Client: The target is holo-[acyl-carrier-protein] synthase from Actinomycetota: MKVGIDLIEIARVQRVLSRHASFRERVFTDAERTYCDSRRNPAQHYAARFAGKEAIGKALGCGAEWRWREIEIAGRPKPGVRLSGWTQAWGERVGAGQIDLSMTHSRELAAAIAIVADKP

The starting nanobody, numbered sequentially, is: QVQLVESGGGLVQPGGSLRLSCAASGIISEDMMVGWYRQAPGKQRELVARSYLMLLIKYADSVKGRFTISRDNDKSTVYLQMNSLKPEDTAVYYCNILGLDDSNRREYSSWGQGTQVTVSS

Structure prediction before any mutation:
Amino acid sequence: MKVGIDLIEIARVQRVLSRHASFRERVFTDAERTYCDSRRNPAQHYAARFAGKEAIGKALGCGAEWRWREIEIAGRPKPGVRLSGWTQAWGERVGAGQIDLSMTHSRELAAAIAIVADKP
Amino acid sequence: QVQLVESGGGLVQPGGSLRLSCAASGIISEDMMVGWYRQAPGKQRELVARSYLMLLIKYADSVKGRFTISRDNDKSTVYLQMNSLKPEDTAVYYCNILGLDDSNRREYSSWGQGTQVTVSS
């Protein structure tokens, strides 16, 4: 069993979202952007998903840098995690089983914890 | 291709401080990811700190609260301020600059020779 945790300031993500349009496209999938942009406070939902991707990358032992889109956090009512591309192959190589993710936020911070089970 | 020269390393006692510099031969823009890495003998190179867009800054858990990455785009220079140094921080430190584009990550710089940091009592 592996664990990853991450914490990020929502205001920093909000500033990046407002100043750098490419951030939204480079880091988030179409589904993630559609969901986050539909929320009353998109920045906190983007921040939570960014923290989620970082936490999952830590738990997998590969990081998420430049591969954030390969870690998709989508679905309802509780978002699931879908790996793709190189990150999916790495997960298979390291024997990663089910990935469970929990996200939360306050007014100032977004946090995520990821648990990666071992394959049976 | 951008050339990088790391400097500012040296011998320091535990608890001491050093400021590393990374001079780039070309322009550094805000949408480039800048990072500091280190490699101790017999170990793999590991990420120490990275900064994307000057606002999204991450540190290795072992250096949080002690190290600070920054940059001065006017001087094309990236910095790593290292405080409260420990013997386990002993390594060769490298910087790197990576670009971001819609198709793939681009490396805008080569790895330099690095700068040695030695922390011993």

Consultant: All structures and effects described here are predictions and may not reflect real binding.

Client: Binder Y52, in CDR2, rests against target F23. Does Y52->M improve binding?

Consultant: No, it is predicted to be roughly neutral. Methionine keeps target F23 and adds V27 as the pose shifts, so another hydrophobic side chain seems acceptable.

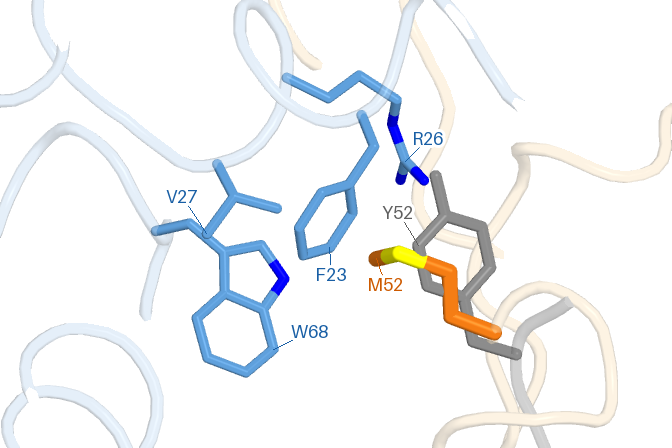
Y52->M (old side chain gray, new orange) with target F23, R26, V27 and W68 (blue). Here and below, any dashes link polar atoms that lie close in one sampled model; the text follows the consensus of the predictions, so the two can differ.

Client: Is E30->N + L53->R + D102->V a better binder? E30 grazes target H20, L53 touches target H20 and F23, and D102 has no stable partner.

Consultant: No, it is predicted to be far poorer, with no reliable pose. Arginine may suit that partly hydrophobic patch badly, but no change is isolated.

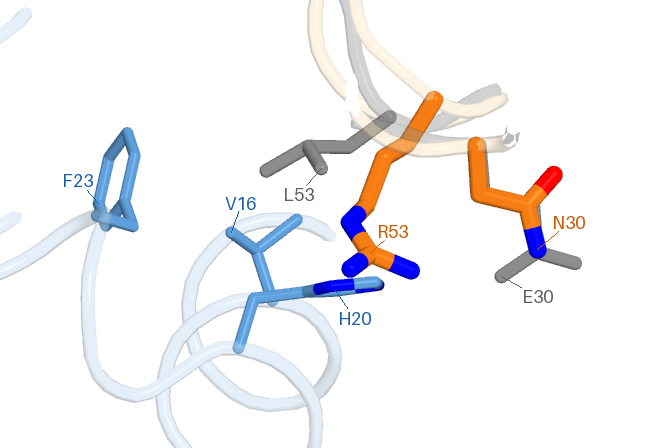
L53->R and E30->N overlaid on the earlier pose, with target V16, H20 and F23.

Client: Evaluate D102->P + R105->Y, at two CDR3 positions lacking steady target contact.

Consultant: It probably matches the running best. Neither new residue engages the target, which may explain the tolerance.

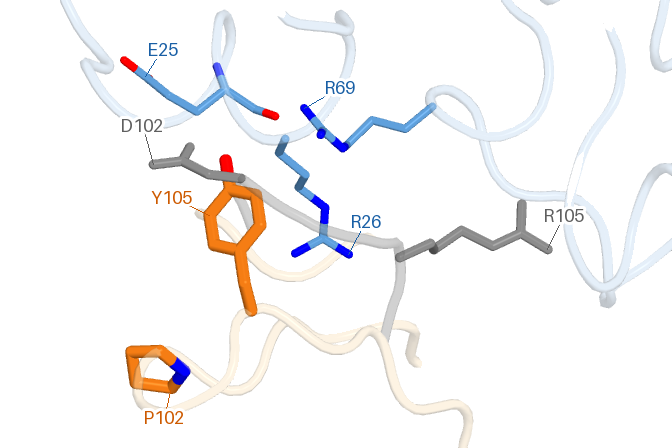
R105->Y and D102->P, old binder overlaid on the new pose, with target E25, R26 and R69.

Client: How does Y52->R compare in affinity, replacing the ring against target F23?

Consultant: It is predicted to fall far short, with no convincing pose. Since methionine is tolerated, putting a charge on this hydrophobic surface is the likely problem.

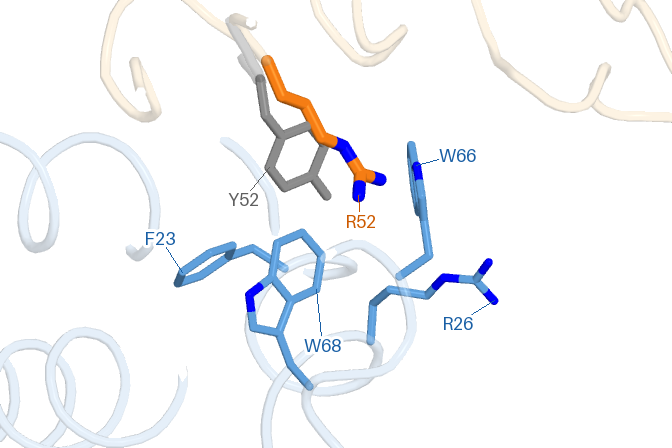
Y52->R overlaid on the earlier pose, with target F23, R26, W66 and W68.

Client: Is G99->D + L100->D + R105->L neutral? G99 brushes target W66, L100 touches target R26 and W66, and R105 is unengaged.

Consultant: Yes, in the prediction. D100 pairs with target R26 and L105 reaches target W68, but the shifted pose breaks binder R50's salt bridge to target E65. These effects may cancel.

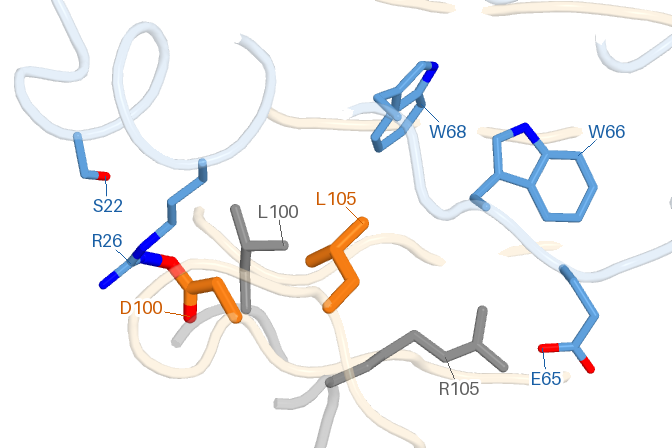
L100->D and R105->L with target S22, R26, E65, W66 and W68.

Client: Does Y52->K + L55->F improve binding? Y52 meets target F23, and L55 covers target R15 and V16.

Consultant: No, predicted binding is much worse, with no dependable pose. Lysine may repeat arginine's problem at 52, though F55 could contribute.

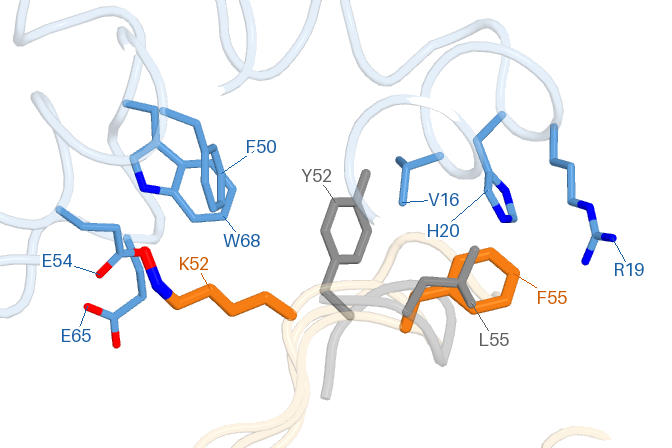
Y52->K and L55->F with target V16, R19, H20, F50, E54, E65 and W68.

Client: Is K58->R + S109->F a better binder? Binder K58 pairs with target D6 but sits near the target's own K58; S109 has no steady contact.

Consultant: Yes, it is predicted to be better and becomes the running best. R58 bridges both target D6 and E54, while F109 finds no partner. Arginine's broad charged group plausibly helps, though the changes are not separated.

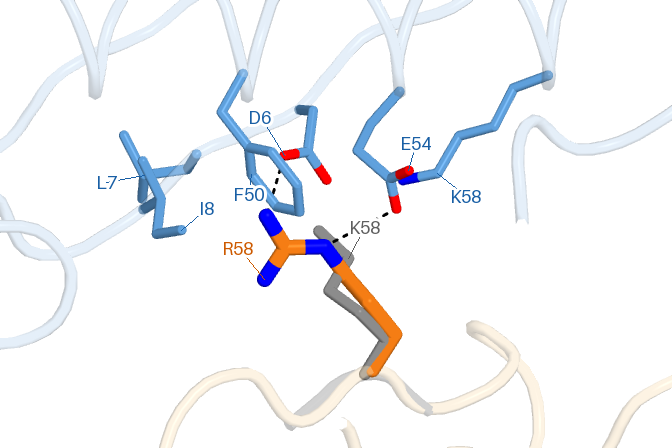
K58->R with target D6, L7, I8, F50, E54 and K58.

Client: Evaluate L53->D + G99->S. L53 now touches target V16, H20 and F23, and G99 skims target W66.

Consultant: It probably outperforms the running best, and both changes carry forward. D53 forms a salt bridge with target R19 and a hydrogen bond with H20; S99 has no stable contact. Binder Y52 shifts onto target V16 and H20, so the gain may come from adding polar pairing while preserving hydrophobic cover.

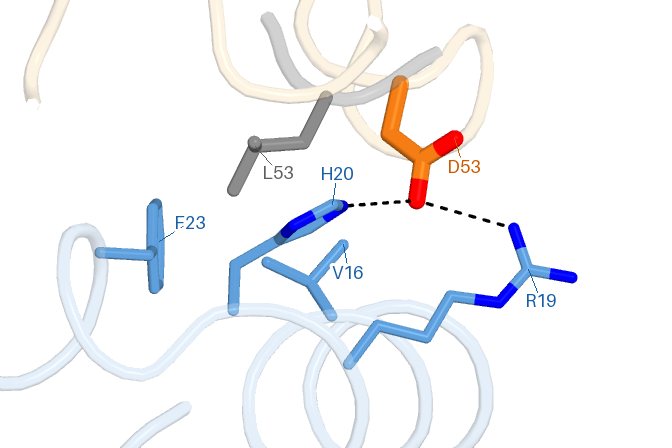
L53->D with target V16, R19, H20 and F23.

Client: How does Y52->F + D53->K + L56->G compare in affinity? Y52 and D53 hold those contacts, and L56 nestles among target I8, R12, V13, V16, F23 and F50.

Consultant: It is predicted to fall far short, without a reliable pose. Lysine could repel target R19, and glycine would empty a largely hydrophobic pocket.

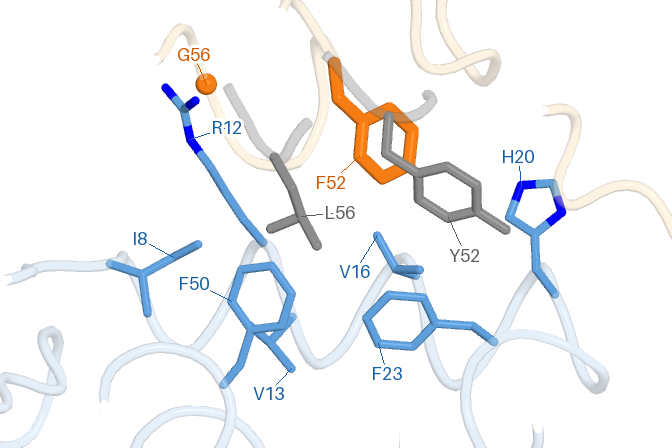
L56->G and Y52->F with target I8, R12, V13, V16, H20, F23 and F50.

Client: Is L55->H + L100->P neutral? L55 lies against target R15 and V16, and L100 against target F23 and R26.

Consultant: No, it is predicted to be detrimental. H55 trades target V16 for R19, and P100 only grazes target S22 and R26. Lost packing at either position could be responsible.

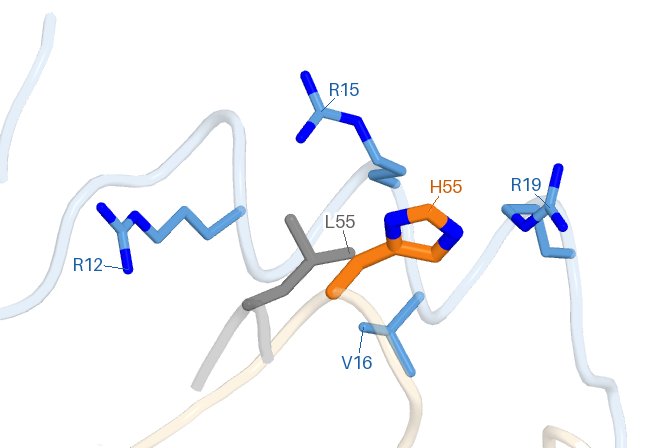
L55->H with target R12, R15, V16 and R19.

Client: Does D31->I + L56->N + R58->N improve binding? D31, in CDR1, touches target H20 and hydrogen-bonds to S22; L56 fills its pocket; R58 pairs with target E54.

Consultant: No, predicted binding is far worse, and no credible pose emerges. The changes remove charged groups and put a polar residue in the pocket, any of which could hurt.

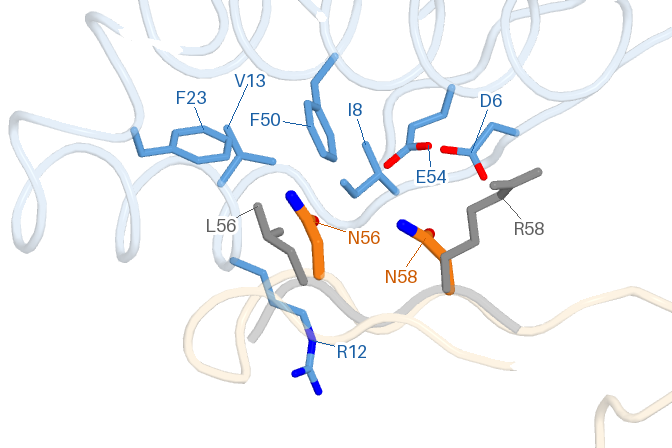
L56->N and R58->N overlaid on the earlier pose, with target D6, I8, R12, V13, F23, F50 and E54.

Client: Is D31->S + D101->Q a better binder? D31 contacts target H20 and S22, which D101 also brushes.

Consultant: No, it is predicted to be poorer. S31 keeps target H20 but loses the S22 hydrogen bond, and Q101 is unengaged. Removing two acids from this arginine-rich region may also cost attraction.

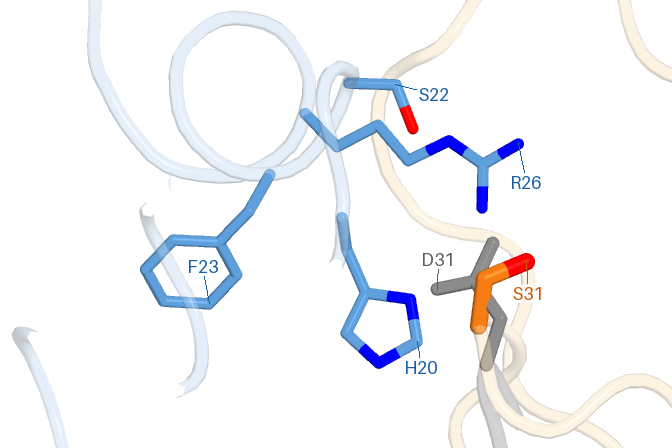
D31->S with target H20, S22, F23 and R26.

Client: Evaluate L55->D, replacing the leucine against target R15 and V16.

Consultant: It probably underperforms the running best, despite salt bridges to target R12, R15 and R19. The target V16 contact disappears, suggesting that hydrophobic packing is worth more here than charge pairing.

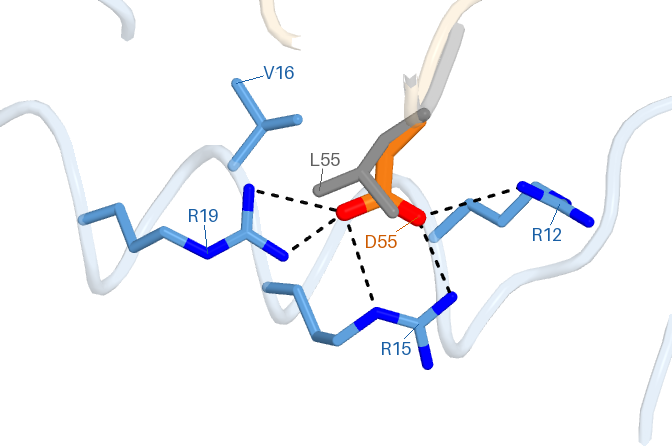
L55->D with target R12, R15, V16 and R19.

Client: How does M33->V + Y52->F compare in affinity? M33 touches target W68, and Y52 covers target V16, H20 and F23.

Consultant: It is predicted to match the running best closely. V33 moves to target W66, which F52 also reaches while keeping tyrosine's partners. The hydroxyl seems dispensable.

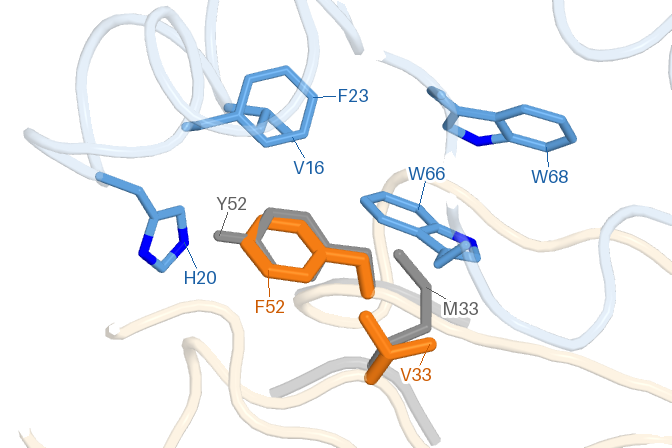
Y52->F and M33->V with target V16, H20, F23, W66 and W68.

Client: Is M33->V + S99->T + L100->W neutral? M33 meets target W68, S99 is unengaged, and L100 touches target F23 and R26.

Consultant: No, it is predicted to be beneficial, and all three carry forward. V33 keeps target W68, T99 grazes target R26, and W100 spreads over target S22, E25 and R26. Binder D31 also gains a salt bridge to R26. The broad ring is a plausible contributor, but is not isolated.

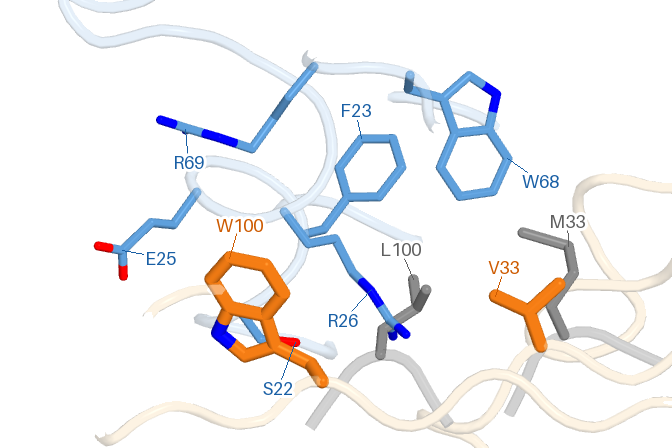
L100->W and M33->V with target S22, F23, E25, R26, W68 and R69.

Client: Does L98->R improve binding? L98 has a backbone hydrogen bond with target R26.

Consultant: Yes, in the prediction, making it the running best. R98 keeps that bond and adds no partner, so its own contacts do not explain the gain. The effect may be indirect: binder R58 regains target D6, and binder E107 forms a backbone hydrogen bond with target R67.

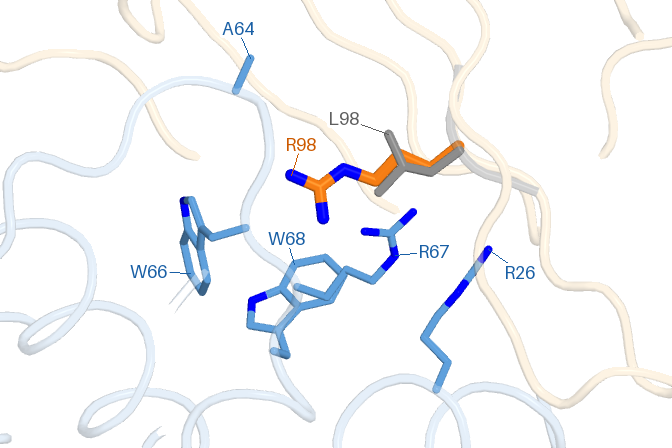
L98->R with target R26, A64, W66, R67 and W68.

Client: Is L55->P a better binder? L55 now touches target R15, V16 and R19, with a backbone hydrogen bond to R12.

Consultant: No, it is predicted to be poorer. Proline keeps target R12 and R15 but loses V16 and R19, and binder D31 loses several contacts. Its short ring probably covers the helix less well.

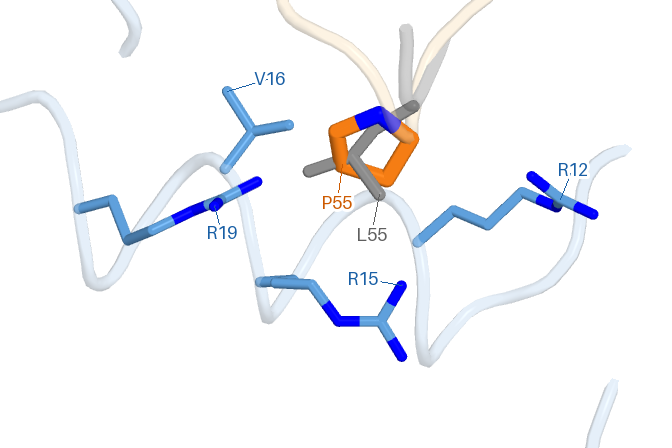
L55->P with target R12, R15, V16 and R19.

Client: Evaluate D31->Q + L55->W + L56->W. D31 engages target H20, S22 and R26, L55 lies along the target's V16 helix, and L56 fills its pocket.

Consultant: It probably underperforms by a wide margin. Q31 loses the target S22 bond and R26 salt bridge, and W55 loses target R15 and V16. W56 keeps leucine's partners, but binder Y52 leaves target V16, H20 and F23, perhaps crowded out.

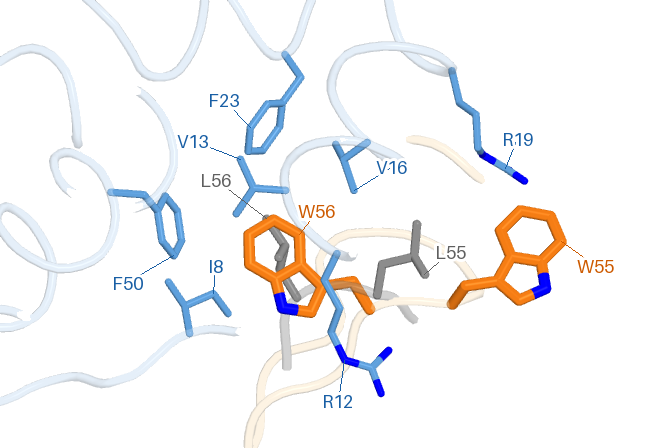
L56->W and L55->W with target I8, R12, V13, V16, R19, F23 and F50.

Client: Which design is best overall?

Consultant: The one from the L98->R round, predicted to bind far better than the start, with a confidently modelled interface. It carries M33->V + L53->D + K58->R + L98->R + G99->T + L100->W + S109->F.

Its sequence is: QVQLVESGGGLVQPGGSLRLSCAASGIISEDMVVGWYRQAPGKQRELVARSYDMLLIRYADSVKGRFTISRDNDKSTVYLQMNSLKPEDTAVYYCNIRTWDDSNRREYFSWGQGTQVTVSS

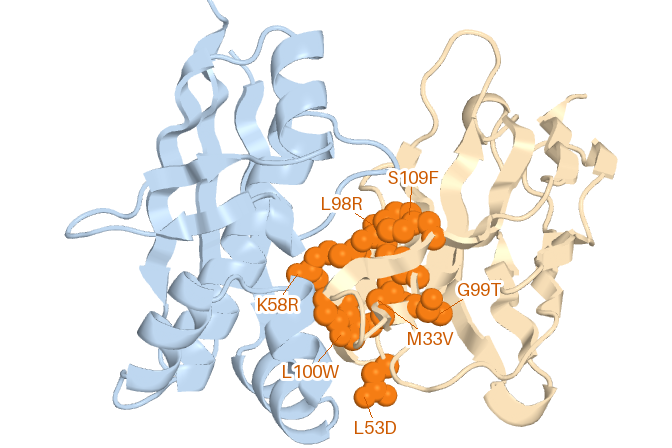
The final complex, target pale blue and binder pale orange, with side chains differing from the start as orange spheres.

Client: What does this target want from a binder?

Consultant: The predictions favor a hydrophobic CDR2 core: tyrosine or phenylalanine at 52 against target F23, leucine at 55 over target V16, and leucine at 56 in the pocket by target I8 and F50. Around it they favor matched charges, with binder D53 facing target R19, binder D31 facing target S22 and R26, and binder R58 facing target D6 and E54. In CDR3 they favor W100 across target E25 and R26, along with R98. Much of this support comes from combined changes.

They disfavor positive charge at 52, probably also at 53, and designs that replace either leucine or remove D31. Even extra salt bridges at 55 do not appear to repay uncovering target V16.